# Shaping a minibinder against a CENP-V/GFA domain-containing protein

The starting design is a 74-residue minibinder that lays two helices against its target, a CENP-V/GFA domain-containing protein from an unclassified Novosphingobium. All structures and binding outcomes here are computed predictions, not laboratory measurements.

Target sequence: MRILQGSCLCGACTYEVEDDFEYALICHCSQCRRATGAGSKPFAGIRAERLRVHAPERLLRYGESGESGEGERGSHDGHCARCGSLLFSLVRKQRYVHVTLGTLLDSPTIRPSAHIFAGSKADWDPICDGLPMFDAFPPD

Starting design: GEETPFERGLSPHDRAFYHDVRRQARRIRRRARREGFRRSERELAFIRVLLPLLKVFGRPDLYAELAEVQRRMQ

A model of the two together, with the target as the first chain:
Amino acid sequence: MRILQGSCLCGACTYEVEDDFEYALICHCSQCRRATGAGSKPFAGIRAERLRVHAPERLLRYGESGESGEGERGSHDGHCARCGSLLFSLVRKQRYVHVTLGTLLDSPTIRPSAHIFAGSKADWDPICDGLPMFDAFPPD
Amino acid sequence: GEETPFERGLSPHDRAFYHDVRRQARRIRRRARREGFRRSERELAFIRVLLPLLKVFGRPDLYAELAEVQRRMQ
């Protein structure tokens, strides 16, 4: 199994992840835009045990939801505490991690396959790739 | 009816995305039931995305139906 290396901008936070992502998407929601400072967040999802963070004490874990306390951390965003790079988001009671693709030093095999929350897209950031778009608001 | 235990554990953000995934899957299924299996490149592109997501979101029922639609459109 090929192992990918990732890093924050300053190099204080690094990680390894298996090149076996289950899905990759481009999120245009306001939270993703503000968390990255970009028009969107390209990310890839994999089971959390496939990601190994080096020196996890150097992370700033933002927005932690405390839904599970059985030795597991809740959902949150992992930023480098020194430079702020958003490295990953732990989701669904830490069963999955969404790796921020821009922090990978090695190119993953997977490619983003769709845009999500396109109804929240910044108007200055056109989509030109022809991929499927999901507008995504709660139906109820 | 169709809410699974997995769905009930999703964050509001993930739930909104799941509902959109489900809506798109049902839309394709409905068109296929009404109009048959005419090849549609747009729908095939969606199905390629939808199938792995339906698996991740615990919907083997919709997965099987869309996999059959995909097979018959190709």

On binder helix 1, F17 rests against target L25, I116, F117 and F134, while D20 hydrogen-bonds to the backbone of target D135 and A136. On helix 2, F46, V49 and L50 gather around target F134, and L53 and V56 meet target Y23.

Each mutant is made from the current lead, initially the starting design, and compared with it. Its substitutions carry forward only if it becomes the lead. Residues belong to the binder unless marked as the target's.

## Helix 2 and the surface from target Y23 to F134

Is L50E a neutral change as far as binding goes?

Prediction: No, it's detrimental. L50 lies against target F134, and the mutant has no reliable placement on the target. A charged carboxylate is probably a poor replacement for leucine beside this nonpolar ring.

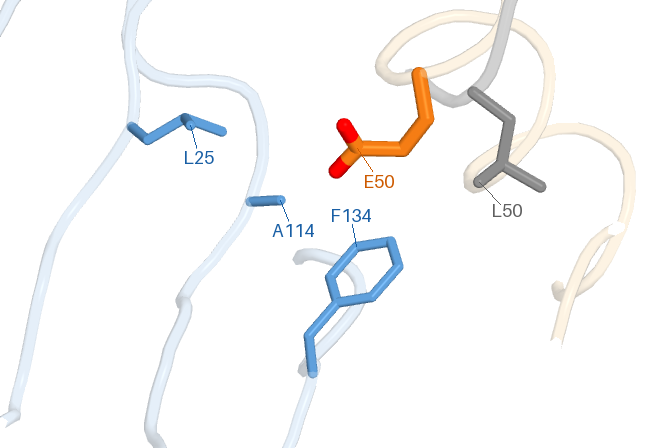
L50E overlaid on the earlier pose near target L25, A114 and F134, with the old side chain gray, the new one orange and target residues blue. Only one of the repeated predictions is pictured each time, with dashes for its possible hydrogen bonds; only those that persist from model to model count as bonds in the text.

Is binding lower or higher after G9S+A45E+F57L?

Prediction: Lower. G9 has no stable partner, while A45 only grazes target P132 and F57 target R92. The mutant's position is uncertain, and these faint contacts do not explain the loss.

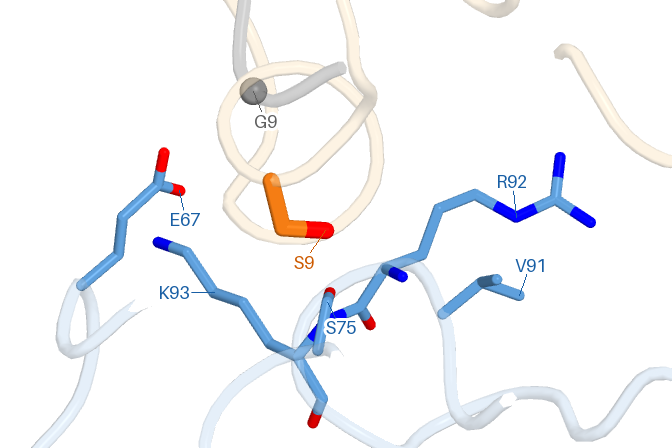
G9S overlaid on the earlier pose near target E67, S75 and R92.

In what direction, if any, would F46A move binding?

Prediction: Downward. F46 covers target P132 and F134, a surface that alanine is probably too short to reach. No dependable pose emerges.

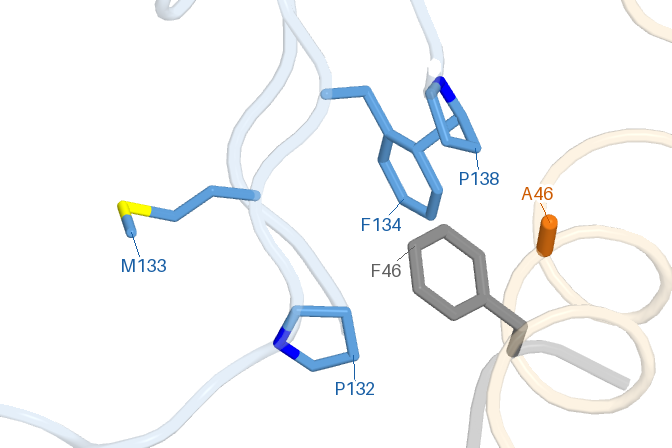
F46A beside target P132, M133 and F134.

Is F46W a neutral change for binding?

Prediction: No, it's detrimental, and the pose is again unresolved. Since both smaller and larger side chains lose, the space by target P132 and F134 seems suited to phenylalanine.

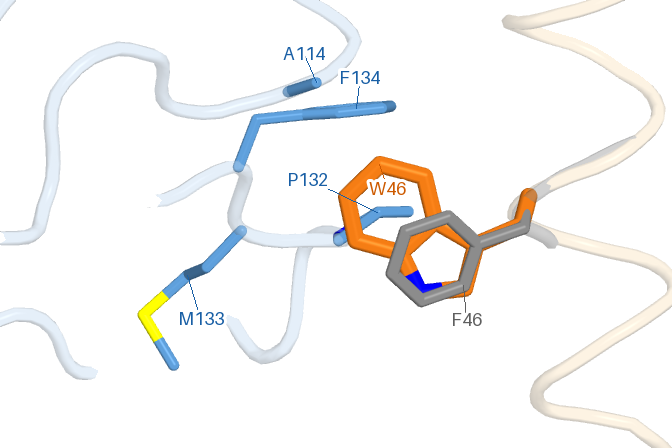
F46W overlaid on the earlier pose near target P132 and F134.

Is binding lower or higher after L53I?

Prediction: Lower. L53 leans on target Y23, whereas the mutant cannot be placed with confidence. Isoleucine has the same size but branches nearer the backbone, so shape may matter as well as hydrophobicity.

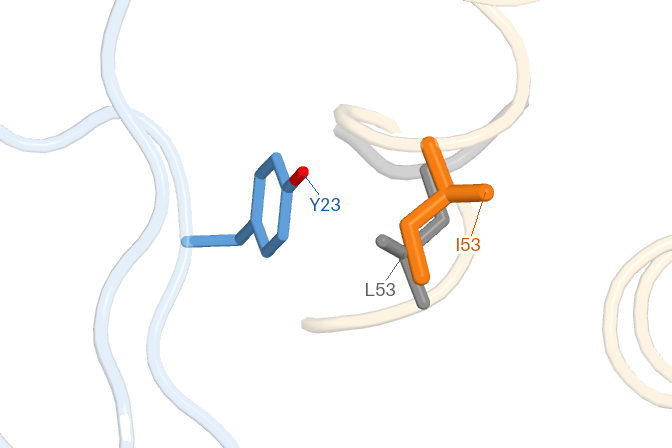
L53I overlaid on the earlier pose beside target Y23.

In what direction, if any, would V49A move binding?

Prediction: Sharply upward, making this mutant the current lead. Alanine keeps valine's contacts with target S113 and F134 but releases target A114. A45 settles onto target P132, and V56 gains contact with target R92 as F6 loses it. A smaller side chain that favors helices may let helix 2 seat more comfortably.

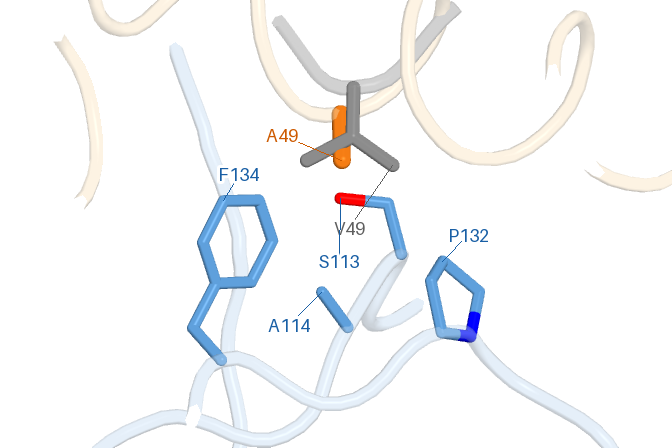
V49A among target S113, A114, P132 and F134.

Is P12L+A49D neutral as far as binding goes?

Prediction: No, it's highly detrimental, with no clear pose. In the lead, P12 brushes target P139 and A49 sits against target S113 and F134. Burying aspartate's charge there could be costly, though P12L may contribute.

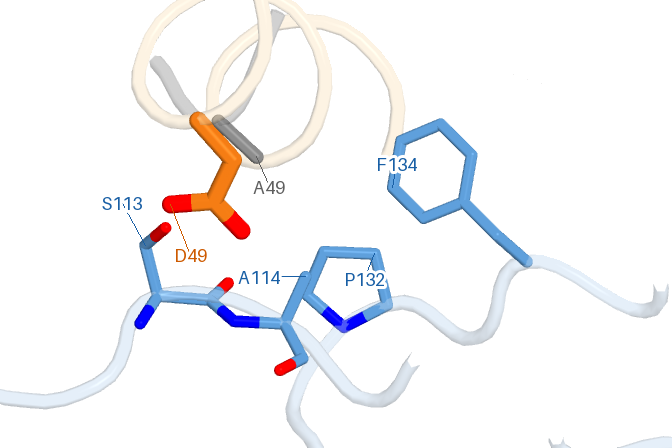
A49D overlaid on the earlier pose near target S113 and F134.

Is binding lower or higher after A49Y?

Prediction: Much lower. The mutant finds no convincing fit, probably because tyrosine overfills alanine's space by target S113 and F134. This agrees with alanine outperforming valine.

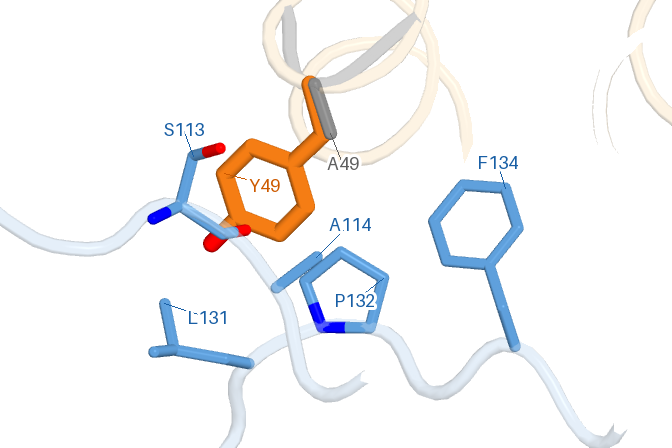
A49Y overlaid on the earlier pose near target S113, A114 and F134.

In what direction, if any, would S11N+L50I+F57M move binding?

Prediction: Sharply downward. In the lead, S11 lacks a steady partner, L50 meets target F134, and F57 meets target R92. Reshaping either hydrophobic side chain could spoil the packing, but the new pose is uncertain and no single cause is isolated.

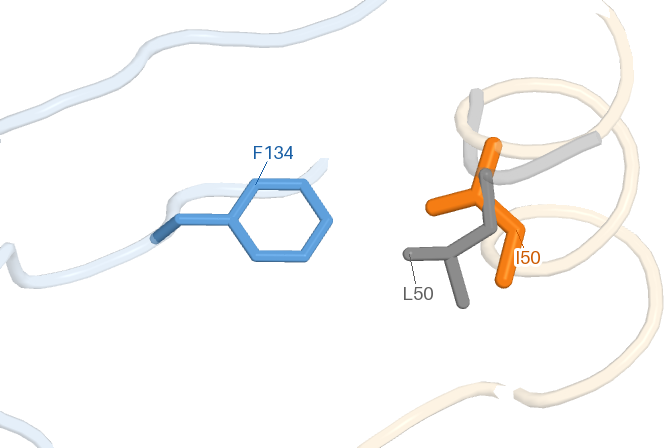
L50I beside target F134.

## Helix 1 and the surface from target R92 to A136

Is G9R+F17L+H19R a neutral change for binding?

Prediction: No, it's beneficial, and the mutant becomes the current lead. L17 keeps the contacts with target I116 and F117 but loses target L25. Positions 9 and 19 have no steady partner before or after. D14 gains a salt bridge to target R92, which F57 leaves. That charge pairing may help, though no one substitution can take the credit.

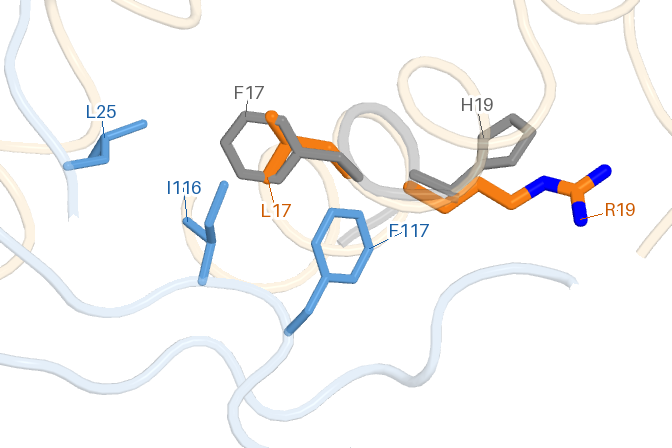
F17L and H19R with target L25, I116 and F117.

Is binding lower or higher after D14L+L53T?

Prediction: Much lower, with no trustworthy pose. Leucine cannot reproduce D14's salt bridge to target R92, and threonine offers less nonpolar surface where L53 meets target Y23 and L25. Either loss could be responsible.

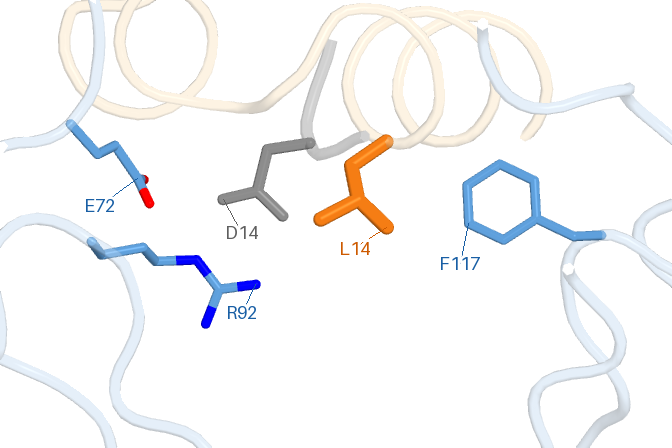
D14L overlaid on the earlier pose near target E72, R92 and F117.

In what direction, if any, would D20I+L53G move binding?

Prediction: Far downward, leaving the placement unresolved. Isoleucine's side chain cannot make D20's hydrogen bonds to the backbone of target D135 and A136. Glycine removes the side chain facing target Y23 and L25 and may also loosen helix 2.

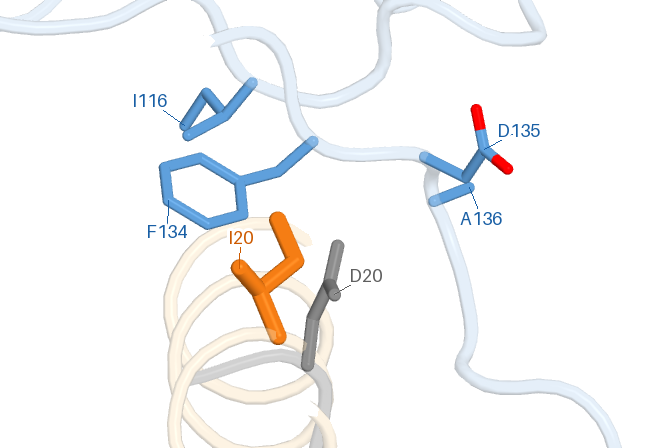
D20I beside target F134, D135 and A136.

Is D20E neutral as far as binding goes?

Prediction: Yes, about neutral, so the current lead stays. Glutamate still rests on target F134 and A136. It loses the backbone hydrogen bonds but also the close approach to negatively charged target D135, effects that may cancel.

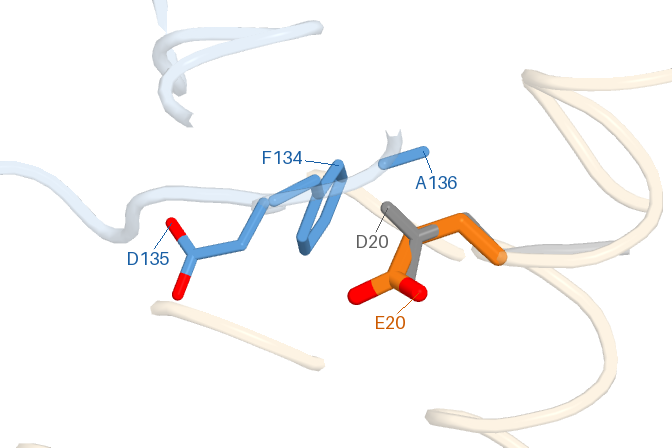
D20E beside target F134, D135 and A136.

Is binding lower or higher after P12L+H13L+D20N?

Prediction: Much lower. The binder shifts, and position 12 loses target P139. L13 retains histidine's contact with target F117 and adds target C29. N20 keeps a hydrogen bond to the backbone of target D135 but leaves target F134 and A136. The lost contacts may outweigh the new one, though the substitutions' effects cannot be separated.

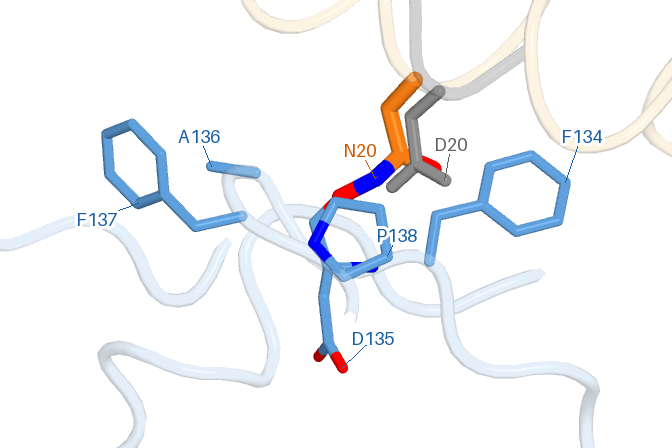
D20N near target F134, D135 and A136.

## The binder's N-terminal region and both helices

In what direction, if any, would S11D+P12R+D20E move binding?

Prediction: Upward, giving a new current lead with a shifted pose. Position 11 trades contact with target E72 for a hydrogen bond to target S75. R12 only skims target P139, where proline rested, and target D140. E20 stays on target F134 and A136, without the backbone hydrogen bonds and still near the charge of target D135.

Elsewhere, R9 reaches target Q31 and forms a salt bridge with target D77, L10 meets target S75, and A49 leaves target F134. Since D20E alone is neutral, the gain probably involves the other substitutions and the reseating of helix 1.

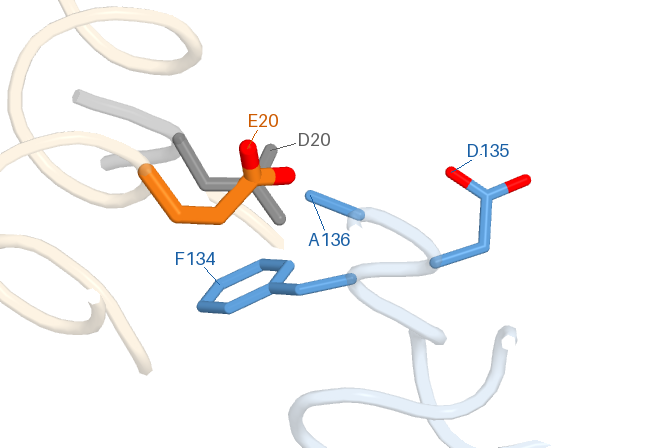
D20E with target F134, D135 and A136.

Is R9T+L10H+A16M a neutral change for binding?

Prediction: No, it's detrimental. T9 keeps target Q31 but loses the salt bridge to target D77. Where L10 nestles against target S75, H76 and S89, histidine merely grazes target S75 and V91. M16 keeps target F117 and exchanges target P139 for F137. As the binder shifts, F6 gains target S75, H76 and D77, but D11 loses its hydrogen bond and D14 its packing against target R92. A looser hold at the start of helix 1 is a plausible cause.

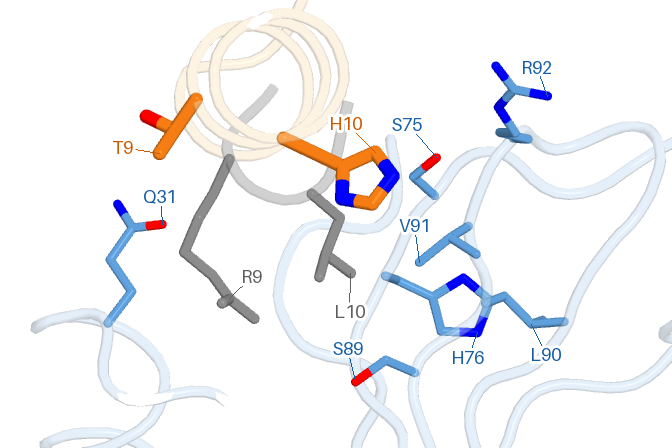
L10H and R9T near target Q31, S75, H76 and S89.

Is binding lower or higher after L17Y+P52E+L53Q?

Prediction: Much lower, with no reliable pose. In the lead, L17 meets target I116 and F117, L53 meets target Y23 and L25, and P52 brushes target E22 and Y23. More polar replacements for the leucines may suit these surfaces poorly, and E52 could repel target E22.

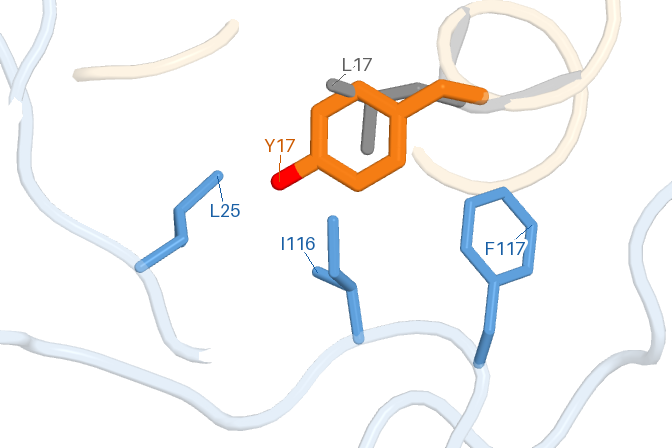
L17Y overlaid on the earlier pose near target L25, I116 and F117.

In what direction, if any, would E7S+A45G move binding?

Prediction: Upward, and this mutant becomes the current lead. E7 lies against target S65, near the like charge of target E67. S7 instead hydrogen-bonds to target E64 and pairs backbone to backbone with target S75. T4 gains backbone hydrogen bonding with target S68, although E3 now approaches target E67. G45 retains only a trace of alanine's contact with target P132, and L17 leaves target F117. Removing E7's charge may help the loop settle, but neither substitution is tested alone.

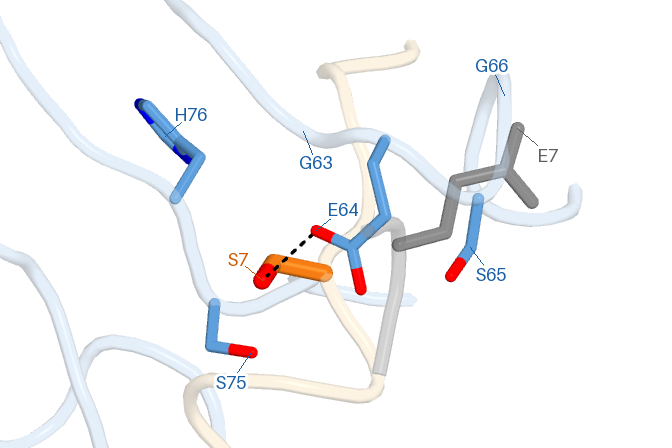
E7S near target E64, S65 and S75.

## The whole interface

The best design overall carries E7S+G9R+S11D+P12R+F17L+H19R+D20E+A45G+V49A. It is predicted to bind far better than the start, with a confidently modelled interface.

Final design: GEETPFSRRLDRHDRALYREVRRQARRIRRRARREGFRRSERELGFIRALLPLLKVFGRPDLYAELAEVQRRMQ

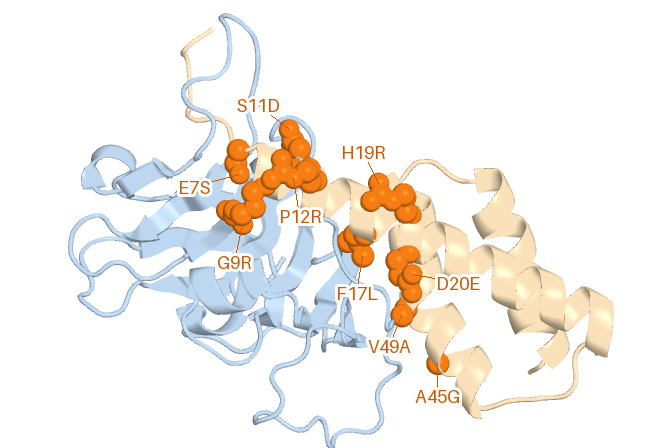
The final complex, with the target pale blue, the binder pale orange and side chains that differ from the start as orange spheres.

What does this target want from a binder?

The predictions favor a closely fitted hydrophobic face on helix 2: phenylalanine at 46 and leucine at 50 against target F134, a small alanine at 49 by target S113, and leucine at 53 against target Y23 and L25. On helix 1, leucine serves at 17 by target I116, and either aspartate or glutamate suits 20.

They also favor contacts around that core, though this evidence comes from combined substitutions. R9 and D14 pair with target D77 and R92 respectively, and L10 rests by target H76. Short polar side chains at 4, 7 and 11 support hydrogen bonding around target E64, S68 and S75.

The predictions disfavor bulk at 49, glutamate at 50, alanine or tryptophan at 46, and even isoleucine at 53. Combinations that remove either salt bridge or put polar side chains in place of the interface leucines also fare poorly.